# Changing a minibinder against a carboxymuconolactone decarboxylase-like protein

The target is a carboxymuconolactone decarboxylase-like domain-containing protein from Ktedonobacterales.

Target sequence: MHDQSPQSFQRLKDALLSGPGETSAALRQLLARQPDHLLRTPGESLDEALPAELKDYTTKVVTHAYKVMDQDVERLRAHGYTEQAIFEITVSVAFGAGDLCLTRGLAALEGATHAPEER

Starting binder: PLFRIFSVVLEFVEENFDDAEEEGEGSGRGTAISSLRSPASLAGLLEAVEKIEDEEVKEVAKRNFERWAGAIDAIIRIVSRFKDRDRR

All structures here, and the effect of every change, are computed predictions rather than measurements.

## Step 1: Asn64Asp and Ala74Leu

For Asn64Asp with Ala74Leu, predicted binding is higher. On the binder's third helix, Asp64 keeps the asparagine's packing against target Cys101 and Arg104 and adds a salt bridge to that arginine. Ala74 hardly reached the target, whereas leucine settles against its Val61, Ala65, Val68 and Thr90. Charge pairing and hydrophobic burial could both contribute, and this becomes the current lead.

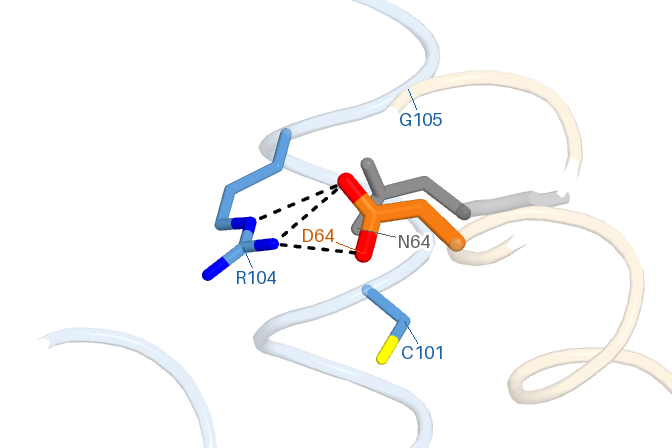
Asn64Asp beside target Cys101 and Arg104, with the old side chain gray, the new one orange and target residues blue. Here and below, any dashes link polar atoms that lie close in one sampled model; a bond that most other predictions lack is treated as absent in the text.

## Step 2: Arg67Met, Ala71Leu, Arg77Lys and Val79Asp

Modelled binding for this variant shows a large loss relative to the current lead. No reliable placement emerges, so only the old contacts offer clues. Val79 lay against target Phe87, a poor neighbour for a carboxylate, and Ala71 faced target Ala94, where leucine may not fit.

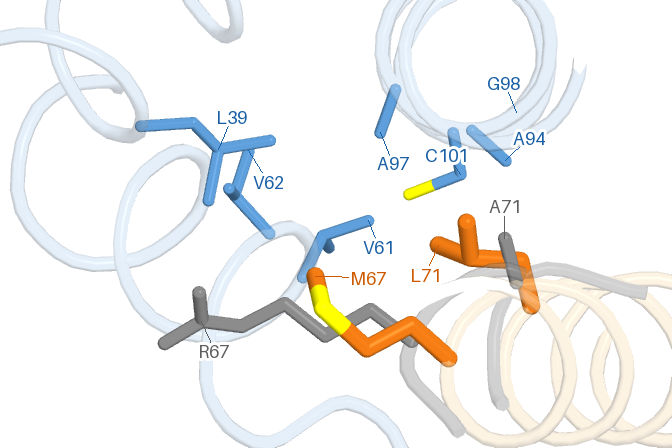
Ala71Leu and Arg67Met near target Leu39, Ala94 and Cys101.

## Step 3: Phe12Ala, Val49Trp, Ile52Gly and Ile78Thr

Set against the current lead, this variant is predicted to bind far more weakly, again without a trustworthy pose. Phe12 covered target Ser8, Phe9 and Leu12, while Ile78 rested on target Phe87 and Thr90. Shrinking both plausibly strips away hydrophobic packing, though the other changes may share the blame.

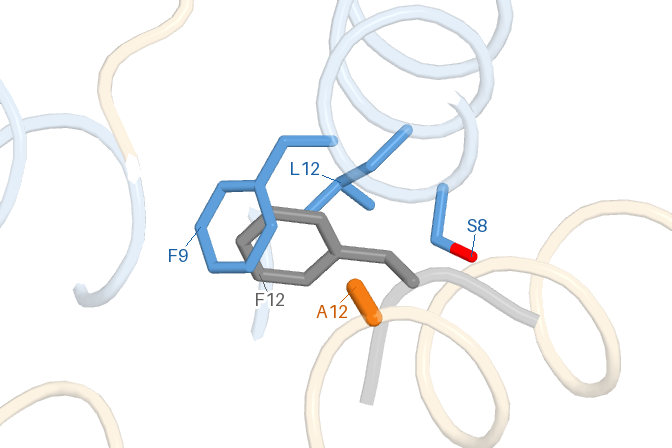
Phe12Ala opposite target Ser8, Phe9 and Leu12.

## Step 4: Phe3Ser, Val8Ala, Phe82Gln and Arg85Ile

With these changes, computed binding is higher, and all four enter the current lead. Ser3 hydrogen-bonds to target Gln84, which phenylalanine only grazed. Ala8 and Gln82 touch less than their predecessors but keep target Leu12 and Phe87, respectively. Ile85 gives up salt bridges to target Glu74 and Glu83, yet still packs against Glu83 and removes a positive charge from beside target Arg77. Their contributions cannot be separated.

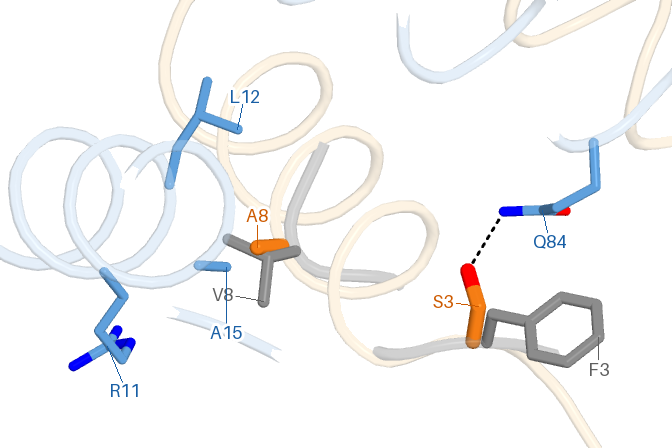
Val8Ala and Phe3Ser with target Arg11, Leu12, Ala15 and Gln84.

## Step 5: Val49Ala and Ile78Met

The binding prediction for this pair is parity with the current lead, which stays. Methionine takes over isoleucine's packing against target Phe87 and Thr90, suggesting some freedom of shape there. Ala49, on the second helix, nearly lets go of target Leu109 at no evident cost.

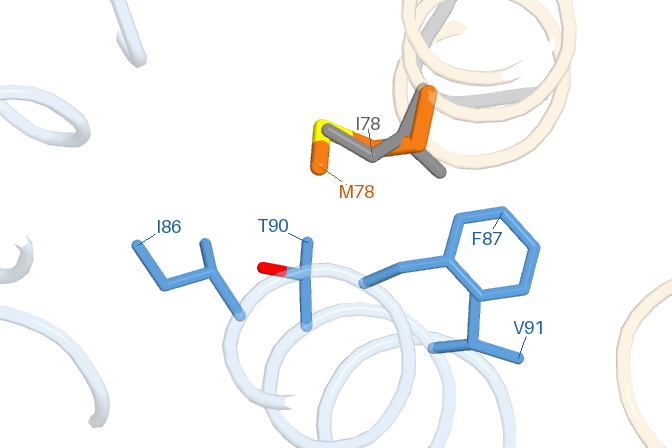
Ile78Met beside target Phe87 and Thr90.

## Step 6: Arg37Tyr, Leu45Glu, Arg67His and Ile78Glu

Compared with the current lead, this variant is expected to bind much more weakly. Glu45 meets target Leu109 and Glu78 meets target Phe87, and burying charges on such greasy surfaces is probably costly. Tyr37 trades a hydrogen bond to target Thr103 for packing against Pro6, Phe9 and Leu102, while His67 loses one to the backbone of target Thr63.

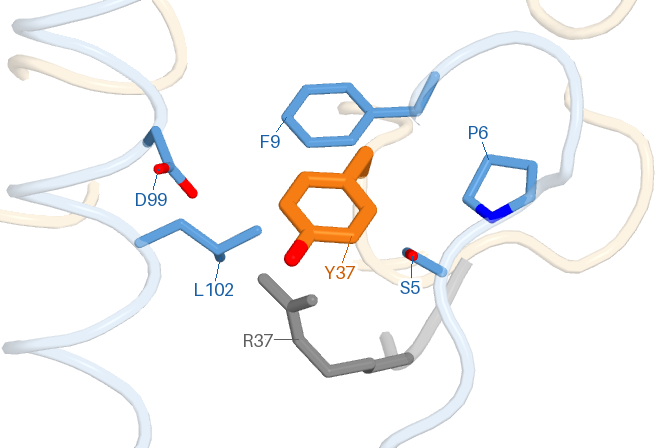
Arg37Tyr near target Pro6, Phe9 and Leu102, with the old binder overlaid on the new pose.

## Step 7: Ile5His, Phe6Ala, Asn16Ser and Leu74Gln

For this set, predicted binding is far lower. The binder shifts, and Gln74 touches target Ala94 instead of the largely nonpolar patch that leucine filled. On the first helix, Ser16 loses the hydrogen bond to target Ser8, His5 leaves target Arg28, and Ala6 offers target Phe87 a smaller surface.

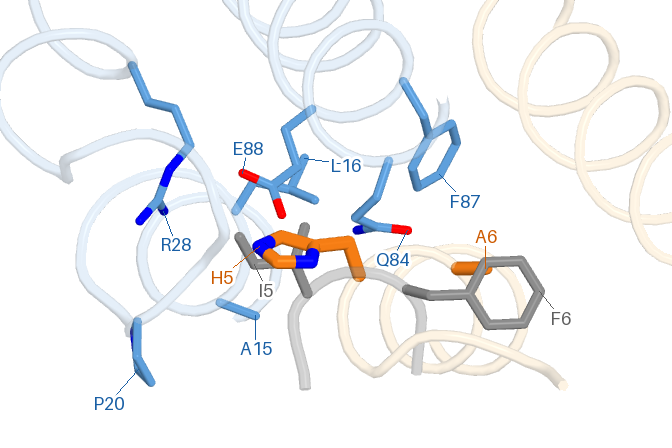
Ile5His and Phe6Ala among target Leu16, Arg28, Phe87 and Glu88.

## Step 8: Val49Ala and Ile72Thr

Modelled binding here comes out about level with the current lead, and neither change is kept. Position 72 has no consistent target partner with either side chain. Ala49 again withdraws from target Leu109, so the valine's contact looks dispensable.

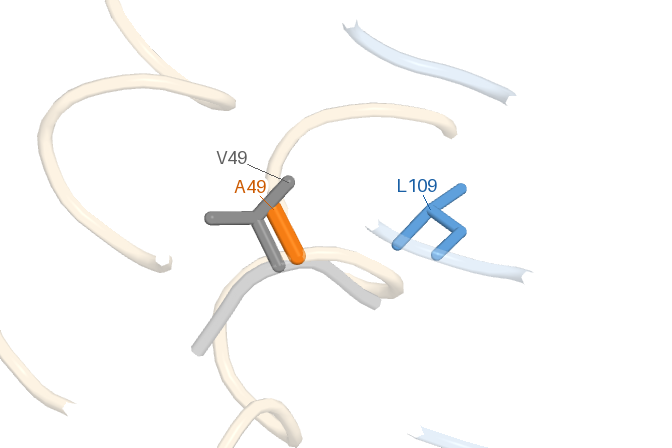
Val49Ala next to target Leu109.

## Step 9: Asn16Asp and Arg81Tyr

This pair is predicted to bind more weakly than the current lead. Arg81 formed salt bridges to target Asp70 and Glu83 and lay across Val73; tyrosine replaces all that with a hydrogen bond to target Arg77. Asp16 also drops the hydrogen bond to target Ser8, so either site could be responsible.

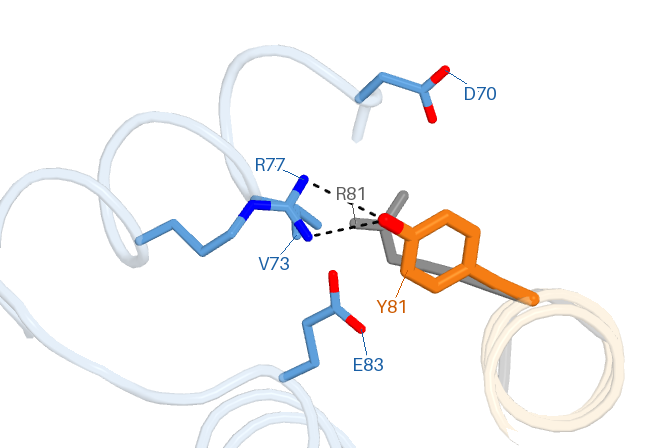
Arg81Tyr among target Asp70, Val73, Arg77 and Glu83.

## Step 10: Arg4Ile, Arg37Tyr, Asp73Glu and Ile78Leu

For this combination, computed binding is lower. Leu78 preserves the packing against target Phe87 and Thr90, and Ile4 reaches target Pro20. The cost may lie with Glu73, which loses target Tyr66, or with Tyr37, which again forfeits the loop's hydrogen bond to target Thr103.

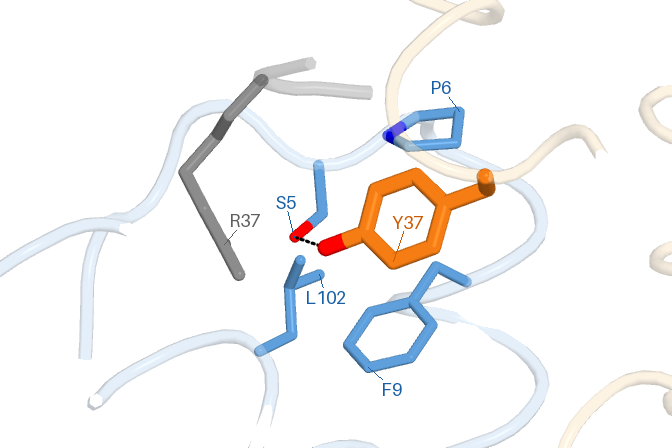
Arg37Tyr near target Pro6 and Leu102, with the old binder superposed on the new pose.

## Step 11: Glu15Asp, Thr31Leu, Asp64Asn and Gln82Glu

The predicted result is a loss of binding relative to the current lead. Returning to Asn64 removes the salt bridge to target Arg104, Glu82 brings a like charge close to target Glu83, and the shorter Asp15 no longer hydrogen-bonds to target Ser8. Any of these could hurt. Position 31 has no stable contact before or after.

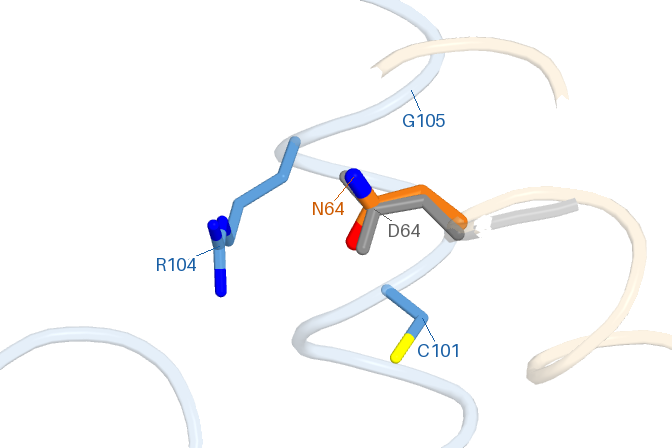
Asp64Asn beside target Cys101, Arg104 and Gly105.

## Step 12: Ser35Met, Phe65Arg, Ile78Val and Ile85Tyr

Next to the current lead, this variant is modelled as a far weaker binder. Phe65 spread over target Leu102, Gly105, Leu106 and Leu109, where the glycine presumably leaves room for a ring. Arginine holds none of these, and the binder shifts. Val78 and Tyr85 keep their partners, making position 65 the likeliest cause.

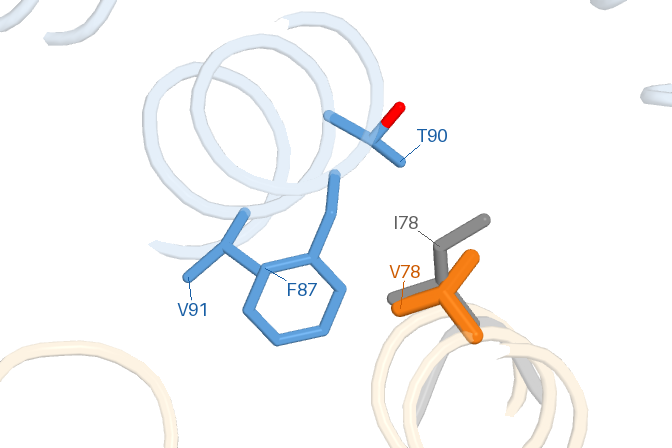
Ile78Val with target Phe87, Thr90 and Val91.

## Step 13: Ile5Arg, Leu36Pro, Gly70Met and Ile85His

With these four, expected binding is lower. Arg5 leaves isoleucine's place by target Arg28 and Glu88 for Gly21, perhaps repelled by Arg28. The pose moves, taking binder Ala8 and Val9 off target Leu12, and His85 loses target Glu83.

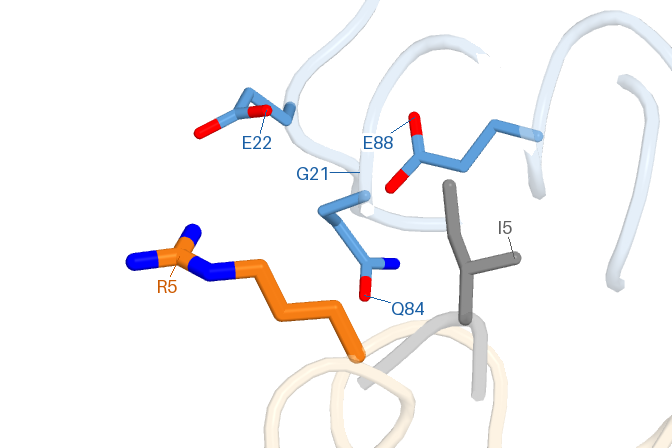
Ile5Arg near target Gly21 and Glu88, with the old binder overlaid on the new pose.

## Step 14: Ser35His, Leu36Arg, Ala48Trp and Phe65Lys

Computed binding shows a large loss against the current lead. Lys65, like the arginine before it, abandons the leucines around target Gly105, again suggesting that this patch suits a hydrophobic partner. Trp48 still touches target Leu109, though its bulk may also matter, and neither new loop residue engages the target.

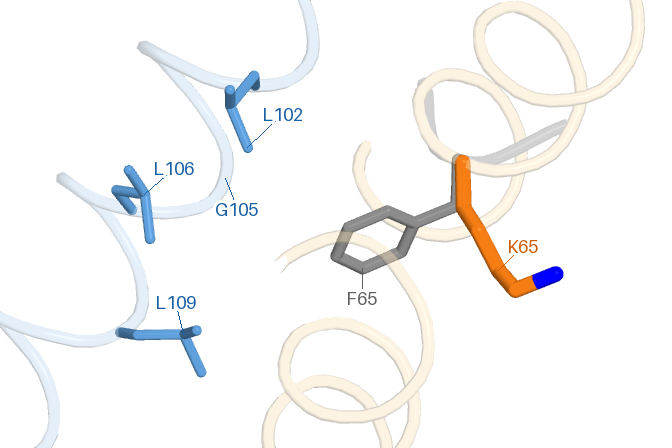
Phe65Lys with target Leu102, Gly105, Leu106 and Leu109.

## Step 15: Glu15His and Ser38Arg

This variant and the current lead are predicted to bind about equally, so the lead stays. His15 moves its hydrogen bond from target Ser8 to Gln4, and binder Asn16 gains one to target Ser5. These may offset losses elsewhere, including binder Arg81's salt bridge to target Asp70. Arg38 finds no lasting partner.

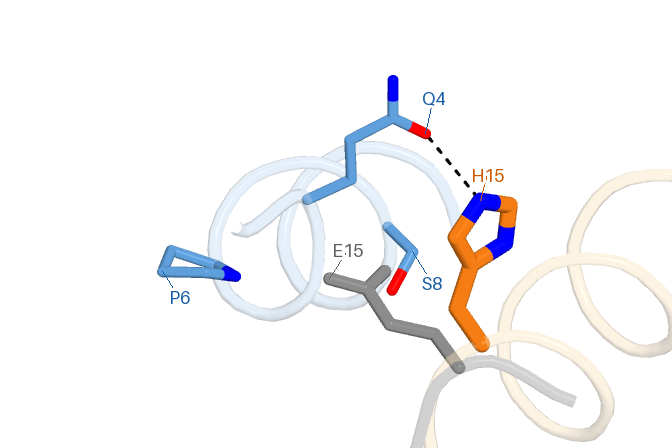
Glu15His near target Gln4, Pro6 and Ser8.

## Step 16: Ala69Val and Arg81Asn

For Ala69Val with Arg81Asn, predicted binding is lower. Short, neutral asparagine loses the salt bridges to target Asp70 and Glu83 and the packing against Val73. Ala69 only brushed target Tyr66, so the missing arginine is the more plausible explanation, consistent with step 9.

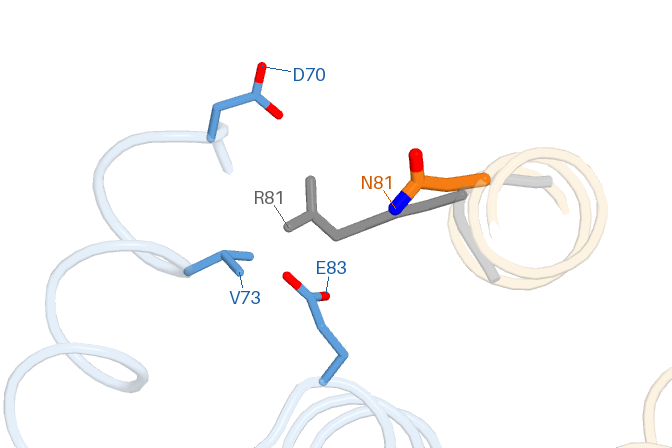
Arg81Asn with target Asp70, Val73 and Glu83.

## Step 17: Phe6Leu, Ser41Arg, Gly70Asp and Ile75Met

The modelled result is a gain in binding, and this variant becomes the current lead. Binder Asp70 packs against target Tyr66, which glycine scarcely reached. Leu6 and Met75 retain target Phe87 and Ala94, respectively, and binder Ile5 now joins in on Phe87. Arg41 makes no stable contact. A closer fit may be responsible, but no single change can be credited.

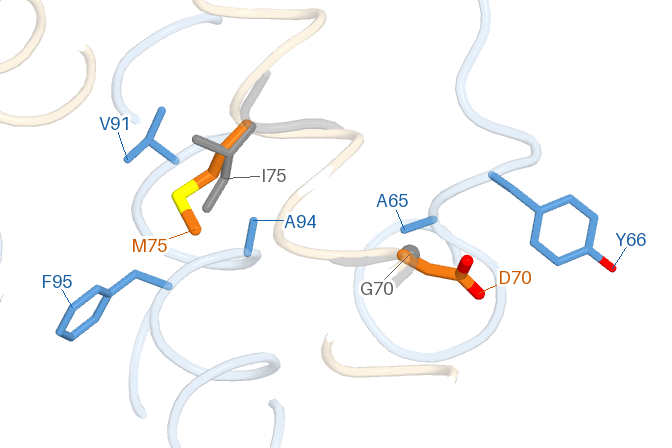
Ile75Met and Gly70Asp near target Ala65, Tyr66 and Ala94.

## Step 18: Ala8Arg, Ile52Arg, Val60Glu and Arg81Gln

Against the current lead, this variant is predicted to bind far more weakly, and it is dropped. Arg8 gains packing but puts a positive charge beside target Arg11. Arg52 exchanges packing against target Leu109 for a hydrogen bond to the backbone of Ala108, and Gln81 gives up the salt bridges to target Asp70 and Glu83. The penalties probably add up.

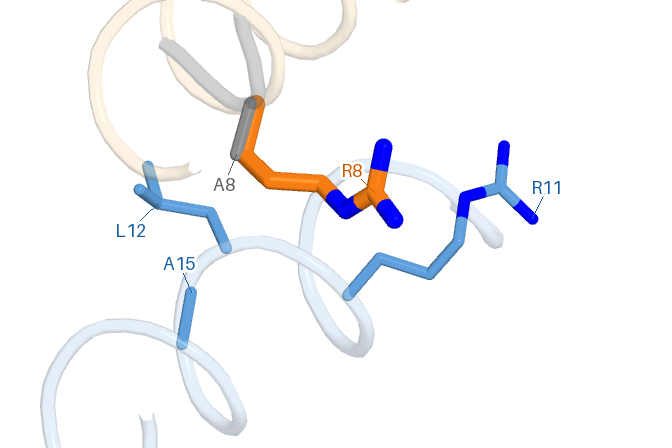
Ala8Arg beside target Arg11, Leu12 and Ala15.

## The resulting design

The best design comes from step 17 and also carries the changes of steps 1 and 4. It is predicted to bind far better than the start, with a confidently modelled interface.

Final binder: PLSRILSAVLEFVEENFDDAEEEGEGSGRGTAISSLRSPARLAGLLEAVEKIEDEEVKEVAKRDFERWADAIDLMIRIVSRQKDIDRR

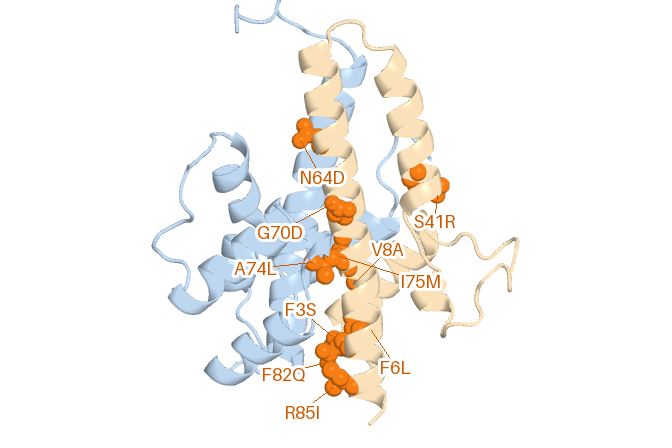
The whole final complex, with the target pale blue, the binder pale orange and side chains that differ from the start as orange spheres.

## What this target wants from a binder

Because changes always came in groups, preferences at single positions are inferences. The predictions favor a hydrophobic stripe along the binder's third helix: Phe65 over target Gly105 and its neighbouring leucines, Trp68 on target Gly98 and Leu102, Leu74 by target Val61 and Val68, and isoleucine or methionine at 78 against target Phe87. The first helix adds nonpolar packing, with Ile5 and Leu6 on target Phe87, and Val9 and Phe12 on target Leu12.

Around that core they favor complementary polar groups: Asp64 for target Arg104, Arg81 for target Asp70 and Glu83, and hydrogen bonds from Ser3 and Asn16 to target Gln84 and Ser8. Binder positions 38, 49 and 72 appear more forgiving.

They disfavor charges at binder positions 5, 65, 78 and 79, trimming Phe12, making position 74 polar and replacing Arg81. Like charges also seem best avoided, whether a positive one beside target Arg11 or a negative one beside target Glu83.